# Mutations in a minibinder against PTS sugar transporter subunit IIA

The target is PTS sugar transporter subunit IIA from a Bacillota bacterium.

Target sequence: MIKVANYISLDRVFLFEEEKDKDTIIRKLCESIALSENITHPQKFTEDILKREKIMSTGIGLGIAIPHTKSEHVKDITIALGVSPSGIEWESLDGKPVHFIVMIAANVSQHNDYLKILAKVALVLKSEKKRNLLIHAGSPKAIYEVFSTL

Starting binder sequence: MKKLSFGEVLKFVFRILSNFDIFDFEDLKKIARFLRKYGRRKGSYSFEDVVNLFFDILESLDDDFDDEE

This is the structural model for those sequences.
């Protein structure tokens, strides 16, 4: 069974209380993922994420953004999380700020696992209860725990 | 703001699906089957309906979630 928490470590979970800049936040999440053994070319991985985001914002609505790539520079699925209680401008499709950022790095060969991860992320984030827990979590550890109780 | 027609909801949903690389022929067949069953449910829609429909489609594509109805 795929569990989202298996692809996250605490050092890839962030609480963004002061930072408001979309590009800065994306780069911080990319940096955290690139420290894992799963990223073979950190700069090209970051470029792949940014390129996807520029094609169309991954801010899909309800305060959710899912920056992502399926890249040859990723060996295995790796996830980073960000929460912004005050919200970040992300050019979301509904015109509202983003509060919940789930960055998903996957290998080009992992389409089926990538879809399973997306479905599990959706399960967490469609829950208003879980979104409220994330907003009020207050620390990266508390944020991580919301995803680990799935 | 905003009232959306069902056609507008579908337009947004398919833009999102495309952005997430969900356009494999087998996935599109499952999505079409899901949407026929889903049908029109309201006279007007909101953007929350777009996001919820996208999420429901993701769940329908994952066989592991079919049992958790």
């Amino acid at each position: 069974m795929i569990k989202v928490a298996n692809y996250i470590s605490l050092d890839r979970v962030f609480l963004f209380e002061e930072e408001k800049d979309k590009d800065t936040i994306i780069r911080k999440l990319c940096e955290s993922i690139a420290l894992s053994e799963n990223i073979t070319h950190p700069q090209k991985f970051t470029e792949d994420i940014l390129k996807r985001e520029k094609i169309m914002s991954t801010g899909i609505g309800l305060g959710i953004a899912i920056p992502h790539t399926k890249s040859e520079h990723v060996k295995d699925i790796t996830i980073a999380l960000g929460v912004s209680p005050s919200g970040i401008e992300w050019e979301s499709l509904d015109g509202k700020p983003v509060h919940f950022i789930v960055m998903i790095a996957a290998n080009v060969s992992q389409h089926n696992d990538y879809l399973k991860i997306l479905a599990k992320v959706a399960l967490v984030l469609k829950s208003e209860k879980k979104r409220n827990l994330l907003i009020h979590a207050g620390s990266p550890k508390a944020i991580y725990e919301v995803f680990s109780t799935l | 703001m905003k009232k959306l027609s069902f056609g507008e909801v579908l337009k947004f949903v398919f833009r999102i699906l495309s952005n997430f690389d969900i356009f494999d022929f087998e996935d599109l067949k499952k999505i079409a089957r899901f949407l026929r069953k889903y049908g029109r449910r309201k006279g007007s829609y909101s953007f929350e309906d777009v996001v919820n429909l996208f999420f429901d489609i993701l769940e329908s594509l994952d066989d592991d979630f079919d049992d958790e109805e």

All structures and outcomes here come from computation, and none has been measured.

Step 1. L58R replaces a leucine in binder helix 3 that rests against target L118. Judged against the parent (the best design so far, here the starting one), L58R confers greatly diminished predicted binding. The arginine cannot be placed reliably, but a long, charged side chain probably suits this nonpolar spot poorly.

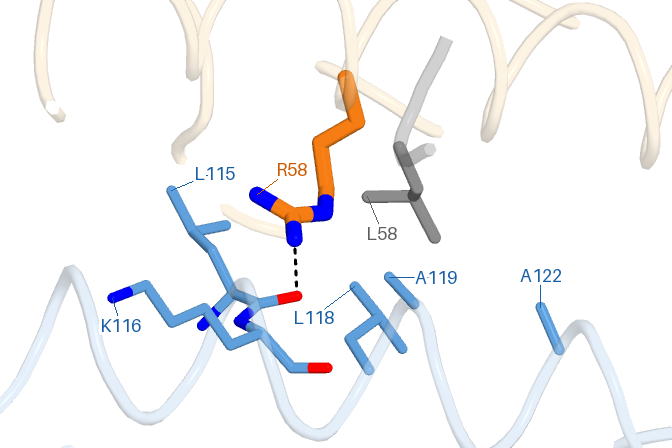
L58R beside target L115, L118, A119 and A122, with the old side chain in gray, the new one in orange and target residues in blue. Here and below, any dashes link polar atoms that lie close in one sampled model; the text counts only contacts that most of the models share.

Step 2. I16V and N19E alter helix 1. I16 touches target I60 and L93, while N19 lies against target M56 and hydrogen bonds to its backbone. The pair is expected to lower affinity and is dropped. V16 only grazes its partners. E19 keeps the position's backbone hydrogen bonds to target R52 and H68 and touches M56 and T58, but lacks the bond to M56. Either valine's shorter reach or the loss of the amide donor could be responsible.

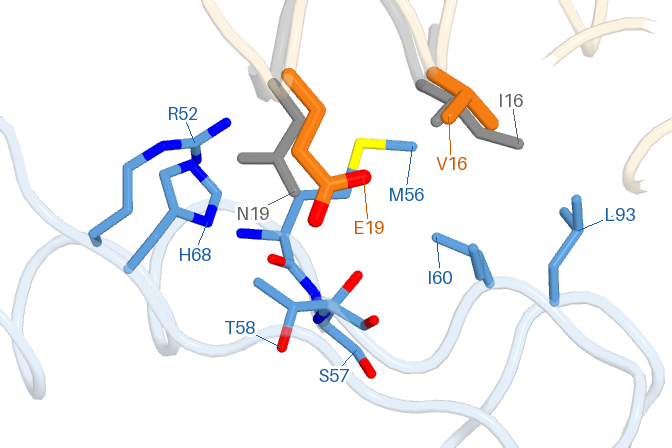
I16V and N19E with target R52, M56, T58, I60, H68 and L93.

Step 3. F47L and F55Y change two helix 3 rings. F47 contacts target L93 and D94, and F55 sits among target I60, I64, A122 and K126. The variant shows reduced predicted binding, so the parent stays. L47 hardly reaches L93. Y55 leaves I64 and K126 for target G61 and L62, hydrogen bonding to the G61 backbone. Accommodating the hydroxyl may displace the ring, though the two effects cannot be separated.

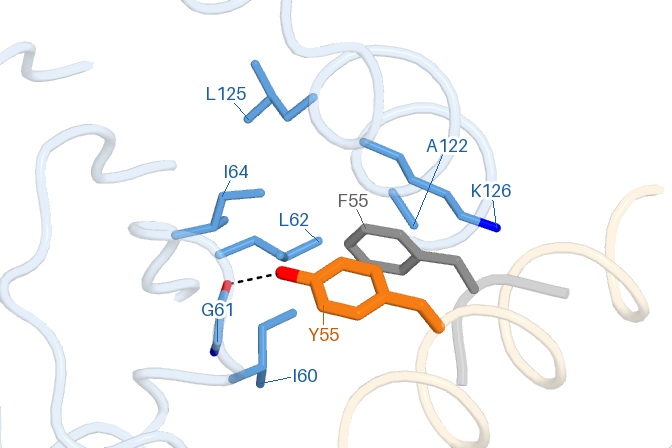
F55Y with target I60, G61, L62, I64, A122 and K126.

Step 4. R15N shortens a helix 1 residue that leans on target M56. Compared with the parent, it confers essentially no change in predicted binding and is not carried forward. N15 still touches M56, which suggests that arginine's length and charge add little here.

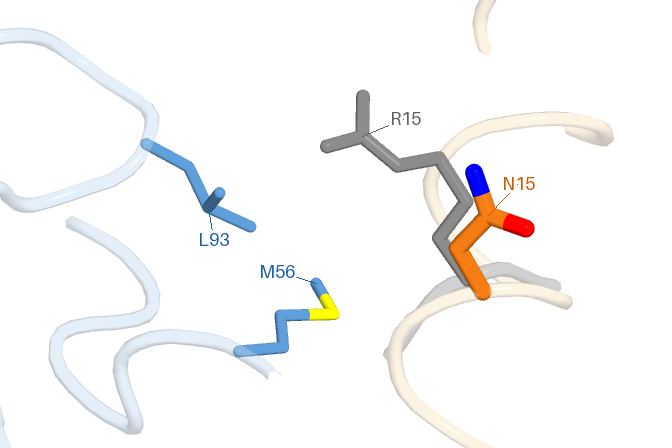
R15N with target M56 and L93.

Step 5. F20L removes a helix 1 ring that contacts target I60, I66, H68 and L118, and I22R replaces a loop residue lying on target L115. Together they are expected to lower affinity, and neither is kept. L20 retains a backbone hydrogen bond to target Y114 but packs only against I66. R22 gives up L115 and makes a backbone hydrogen bond to target H111, while binder D21 loses its salt bridge to target R52. The new polar contacts probably cannot repay the lost hydrophobic packing.

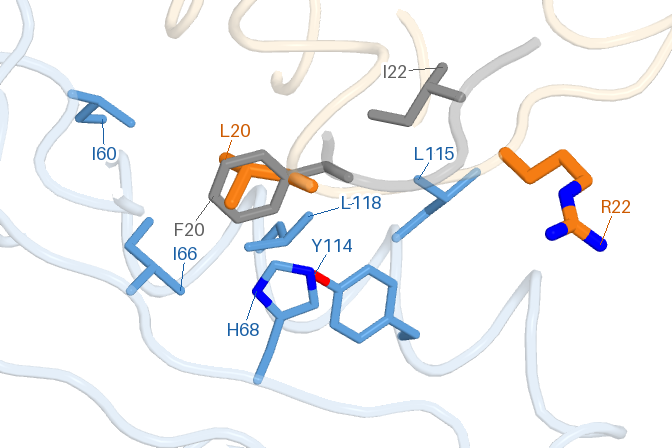
F20L and I22R with target I60, I66, H68, Y114, L115 and L118.

Step 6. I16L reshapes the helix 1 contact with target I60 and L93, and V51W enlarges a helix 3 residue set against target I60, G61 and L62. The variant shows reduced binding in the model and is set aside. L16 keeps both partners. W51 reaches target D94 and trades packing against I60 for a hydrogen bond to its backbone, while binder I22 and E48 lose contacts. The indole may be too bulky for a site that valine fits closely, although I16L could also contribute.

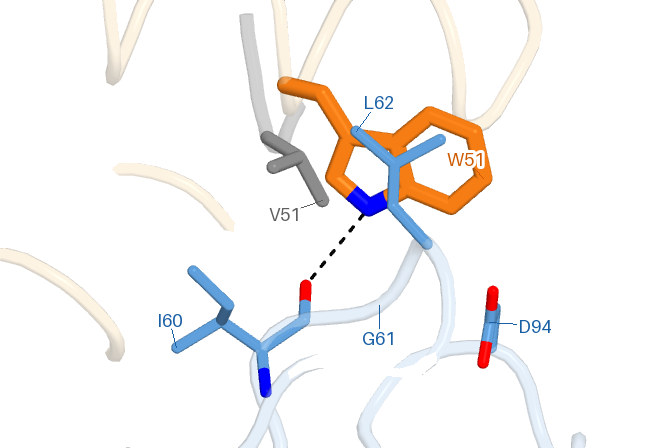
V51W with target I60, G61, L62 and D94.

Step 7. E48D and D62A both lie in helix 3, where E48 touches target L62 and D62 just brushes target K116 and A119. Judged against the parent, they confer improved predicted binding, and both are carried forward. D48 stays on target L62, and binder A62 now packs against K116. Alanine favors helices and is cheaper to bury than aspartate, which may explain the gain, but neither mutation is tested alone.

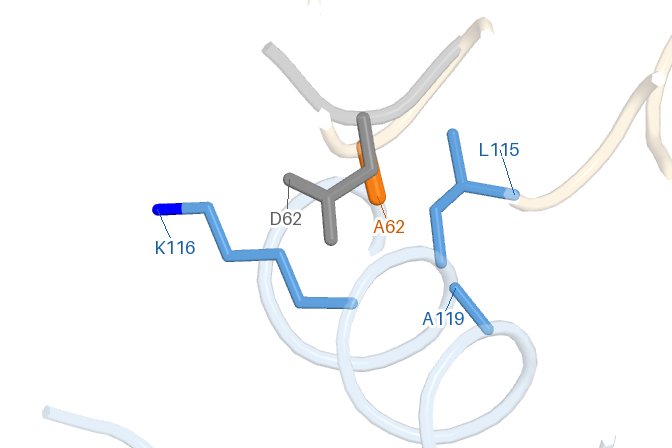
D62A with target L115, K116 and A119.

Step 8. E59I replaces a helix 3 glutamate that forms a salt bridge with target K126. It is expected to raise affinity, and the variant becomes the parent. I59 packs against target A122 and L123, and binder F55 gains target L125. This face of the target helix appears to reward nonpolar cover more than it does that ion pair.

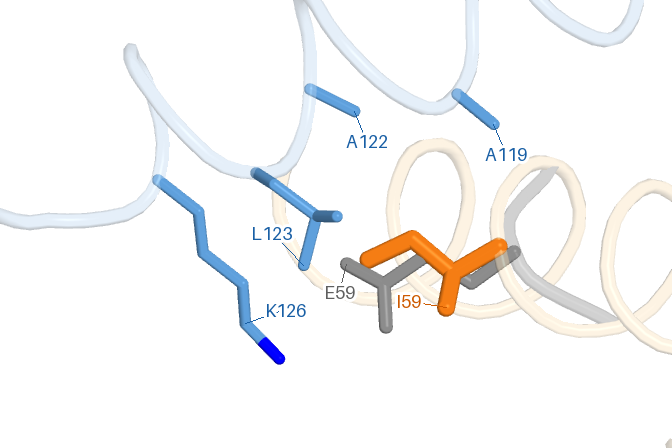
E59I with target A119, A122, L123 and K126.

Step 9. F55Y and I59F alter adjacent turns of helix 3. F55 contacts target I60, I64, A122, L125 and K126, and I59 covers target A122 and L123. The variant shows sharply reduced predicted binding and is dropped. F59 keeps both partners and adds K126. Y55 again bonds to the target G61 backbone, losing I64, L125 and K126. The repeated shift casts suspicion on the tyrosine, though crowding by F59 may add to the cost.

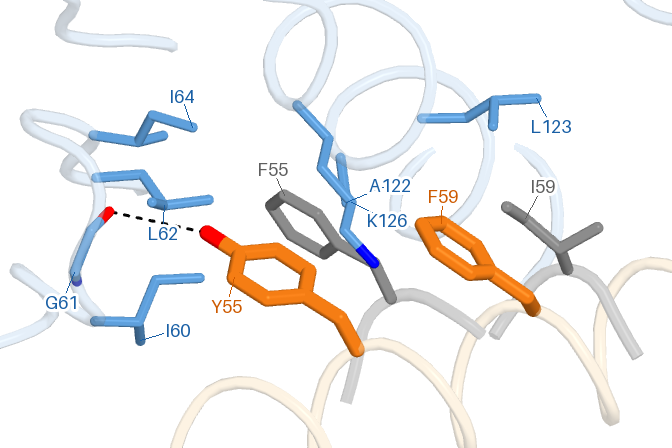
F55Y and I59F with target I60, G61, I64, A122, L123 and K126.

Step 10. F55S takes the ring out of that same site, and F65Y adds a hydroxyl to a residue late in helix 3 that touches target N112, L115 and K116. Relative to the parent, the pair confers much weaker predicted binding and is not kept. S55 scarcely meets target A122 and K126, while Y65 holds N112 and L115. The emptied hydrophobic site around serine is the likelier cause.

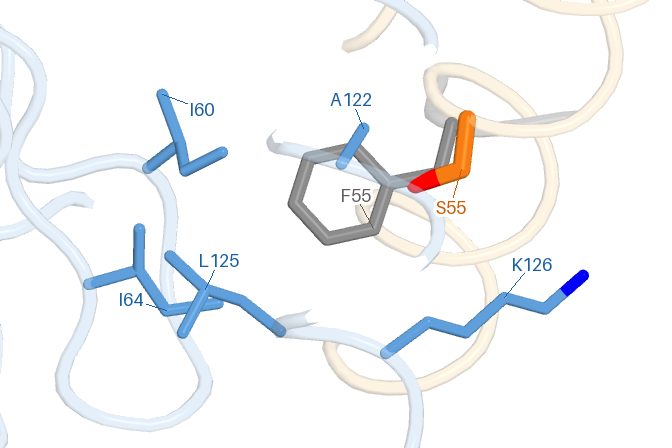
F55S with target I60, I64, A122, L125 and K126.

Step 11. F54L and F55W change neighboring helix 3 residues that both contact target I60. They are expected to lower affinity by a large margin, and the parent stays. L54 still touches I60. W55 keeps every partner of F55, adds target L62 and hydrogen bonds to the I60 backbone, while binder F47 and D48 lose contacts. The contacts alone do not explain so large a drop; the bigger ring may shift the helix, or L54 may support the fold less well.

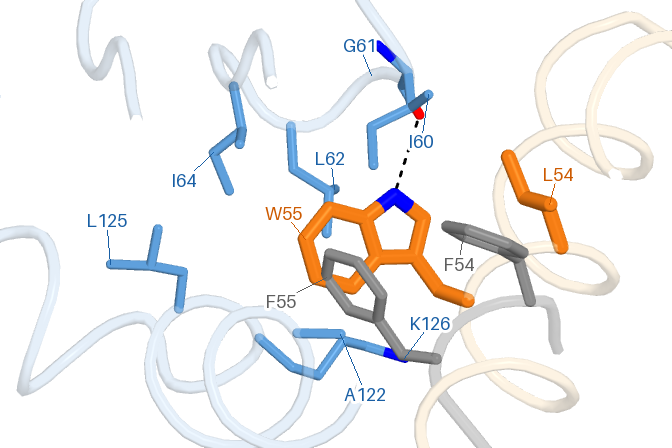
F54L and F55W with target I60, L62, I64, A122, L125 and K126.

Step 12. N52L replaces a helix 3 asparagine that only skims target L62 and K126. It comes with F65Y, at the ring touching target N112, L115 and K116. The variant shows improved predicted binding and becomes the parent. L52 packs against target L62. Y65 releases K116, which now contacts binder A62 and forms a salt bridge with binder D66. Pairing two leucines is a plausible benefit, but the rearrangement around K116 may matter too.

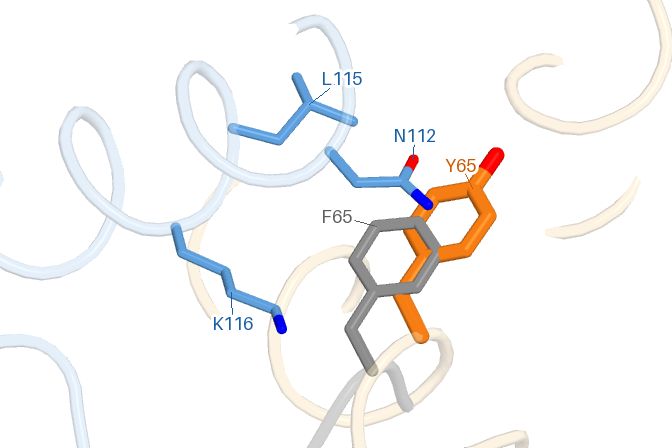
F65Y with target N112, L115 and K116.

Step 13. L10K changes a helix 1 residue with no lasting target contact, and Y65L replaces the ring on target N112 and L115. Judged against the parent, they confer diminished predicted binding and are dropped. K10 also makes no steady contact, and L65 touches target N112, L115 and K116. Binder I22 loses target L115, and binder D27 loses a hydrogen bond to target H111. Lysine may disturb the binder's own packing, though this step cannot assign the cause.

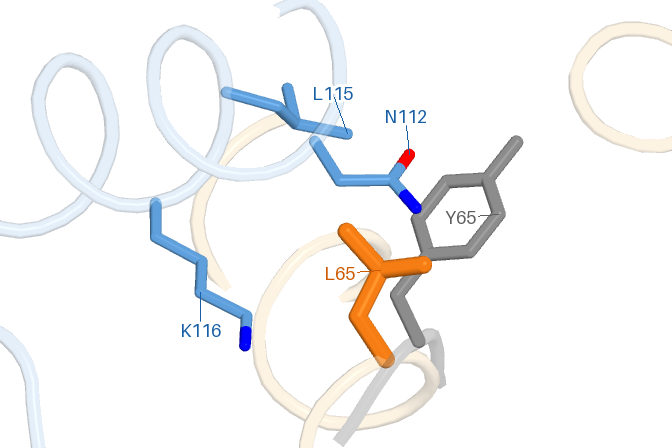
Y65L with target N112, L115 and K116.

Step 14. R15N, at the helix 1 contact with target M56, is paired with F47Q, at the helix 3 contact with target L93 and D94. They are expected to leave affinity about the same, and the parent is retained. N15 makes only slight contact with M56, and Q47 keeps D94 alone. The ring's contact with L93 therefore seems dispensable.

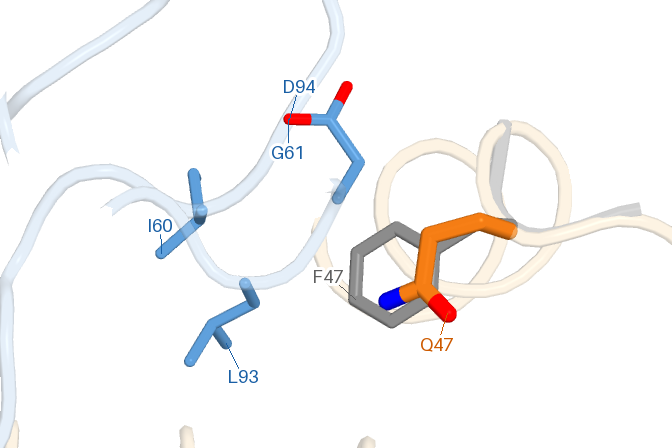
F47Q with target I60, G61, L93 and D94.

Step 15. Y65L and D66E sit at the end of helix 3, where Y65 touches target N112 and L115 and D66 pairs with target K116. The variant shows improved computed binding, and both mutations are kept. L65 packs against all three residues, while E66 loses the salt bridge and barely reaches K116. Leucine may fit well along the lysine's hydrocarbon stem, but it makes the same contacts in step 13, so the accompanying mutation seems to matter.

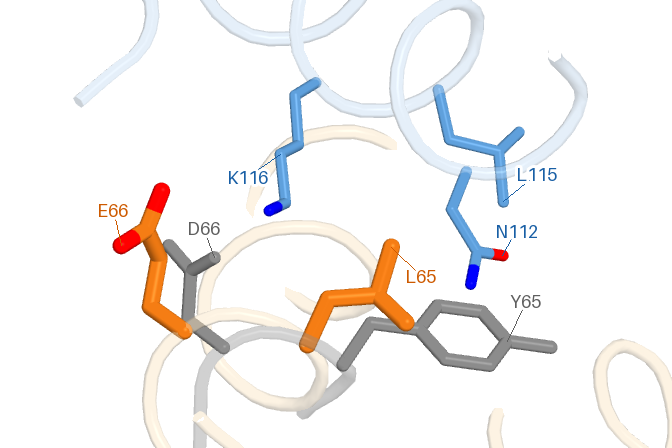
Y65L and D66E with target N112, L115 and K116.

Step 16. L58E replaces the helix 3 leucine on target L118, and E69N replaces the terminal residue, which forms a salt bridge with target K116. Compared with the parent, they confer diminished predicted binding and are not kept. E58 still touches L118, but N69 nearly loses K116. As in step 1, a charge at binder position 58 is probably costly to bury, and the missing salt bridge may contribute.

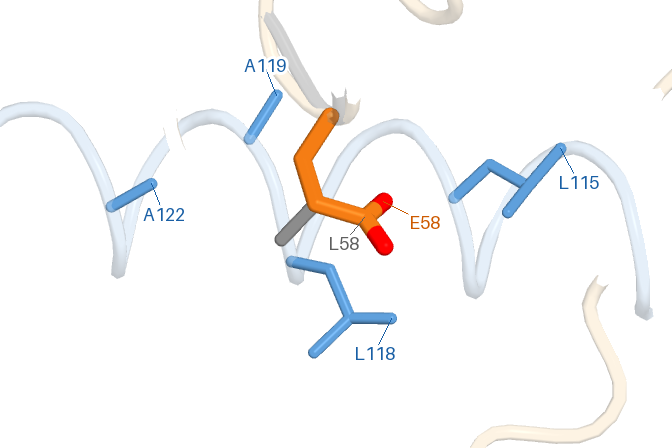
L58E with target L115, L118, A119 and A122.

Step 17. D21G removes a loop side chain that pairs with target R52 and touches target K70, and F47Q replaces the ring on target L93 and D94. The pair is expected to leave affinity essentially intact, and the parent stays. G21 only brushes target K70 and H111, Q47 keeps D94, and binder N19 loses its backbone bond to R52. These links to R52 seem to add little, perhaps because water competes for them.

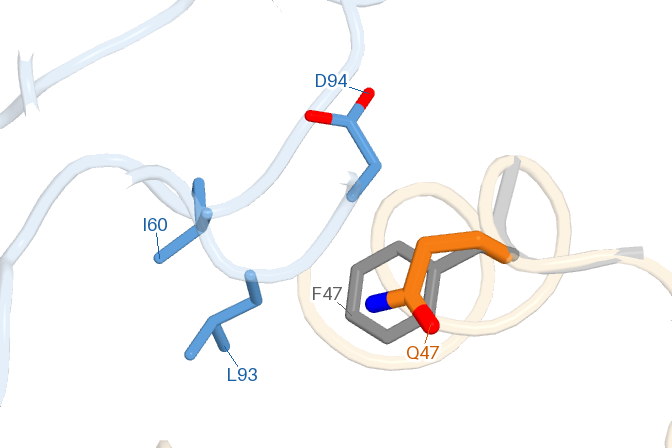
F47Q with target I60, L93 and D94.

The best design overall comes from step 15 and carries E48D, N52L, E59I, D62A, F65L and D66E relative to the start. It is predicted to bind far better than the starting binder, and its interface is modelled with confidence.

Final binder sequence: MKKLSFGEVLKFVFRILSNFDIFDFEDLKKIARFLRKYGRRKGSYSFDDVVLLFFDILISLADDLEDEE

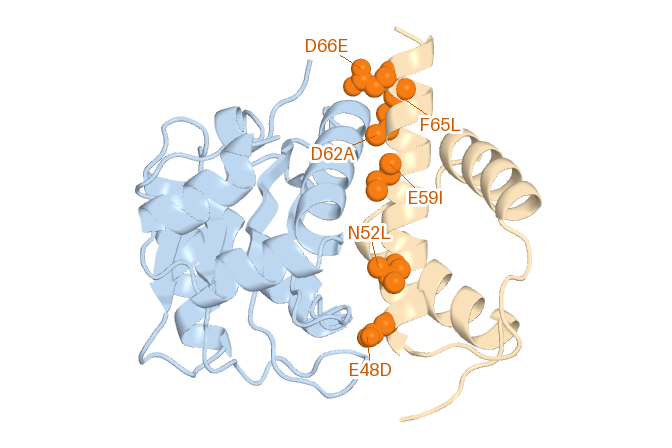
The final complex, with the target in pale blue, the binder in pale orange and side chains that differ from the start as orange spheres.

The predictions favor a binder that covers two nonpolar regions of the target: the loop residues I60, L62, I64 and I66, and the helix face from L115 to K126. Binder F20 and F55 span both regions and appear to carry the interface. They are supported by binder I16, V51 and F54 on target I60, binder I22 on target L115 and binder L58 on target L118. Binder N19 adds hydrogen bonds, including one to the target M56 backbone that glutamate does not make.

Around this core, the predictions favor aliphatic side chains. The clearest case is binder I59 against target A122 and L123. Binder L52, A62 and L65 fit the same pattern, although each arrives with a second mutation. Binder positions 15, 21 and 47 appear tolerant, accepting asparagine, glycine and glutamine respectively.

The predictions disfavor charge at binder position 58 and every tested variant that replaces F55, whether with tyrosine, serine or tryptophan. Paired mutations also argue, less firmly, against shrinking binder I16 or F20 and against enlarging V51. They give little support for trading close hydrophobic packing for an extra hydrogen bond or salt bridge.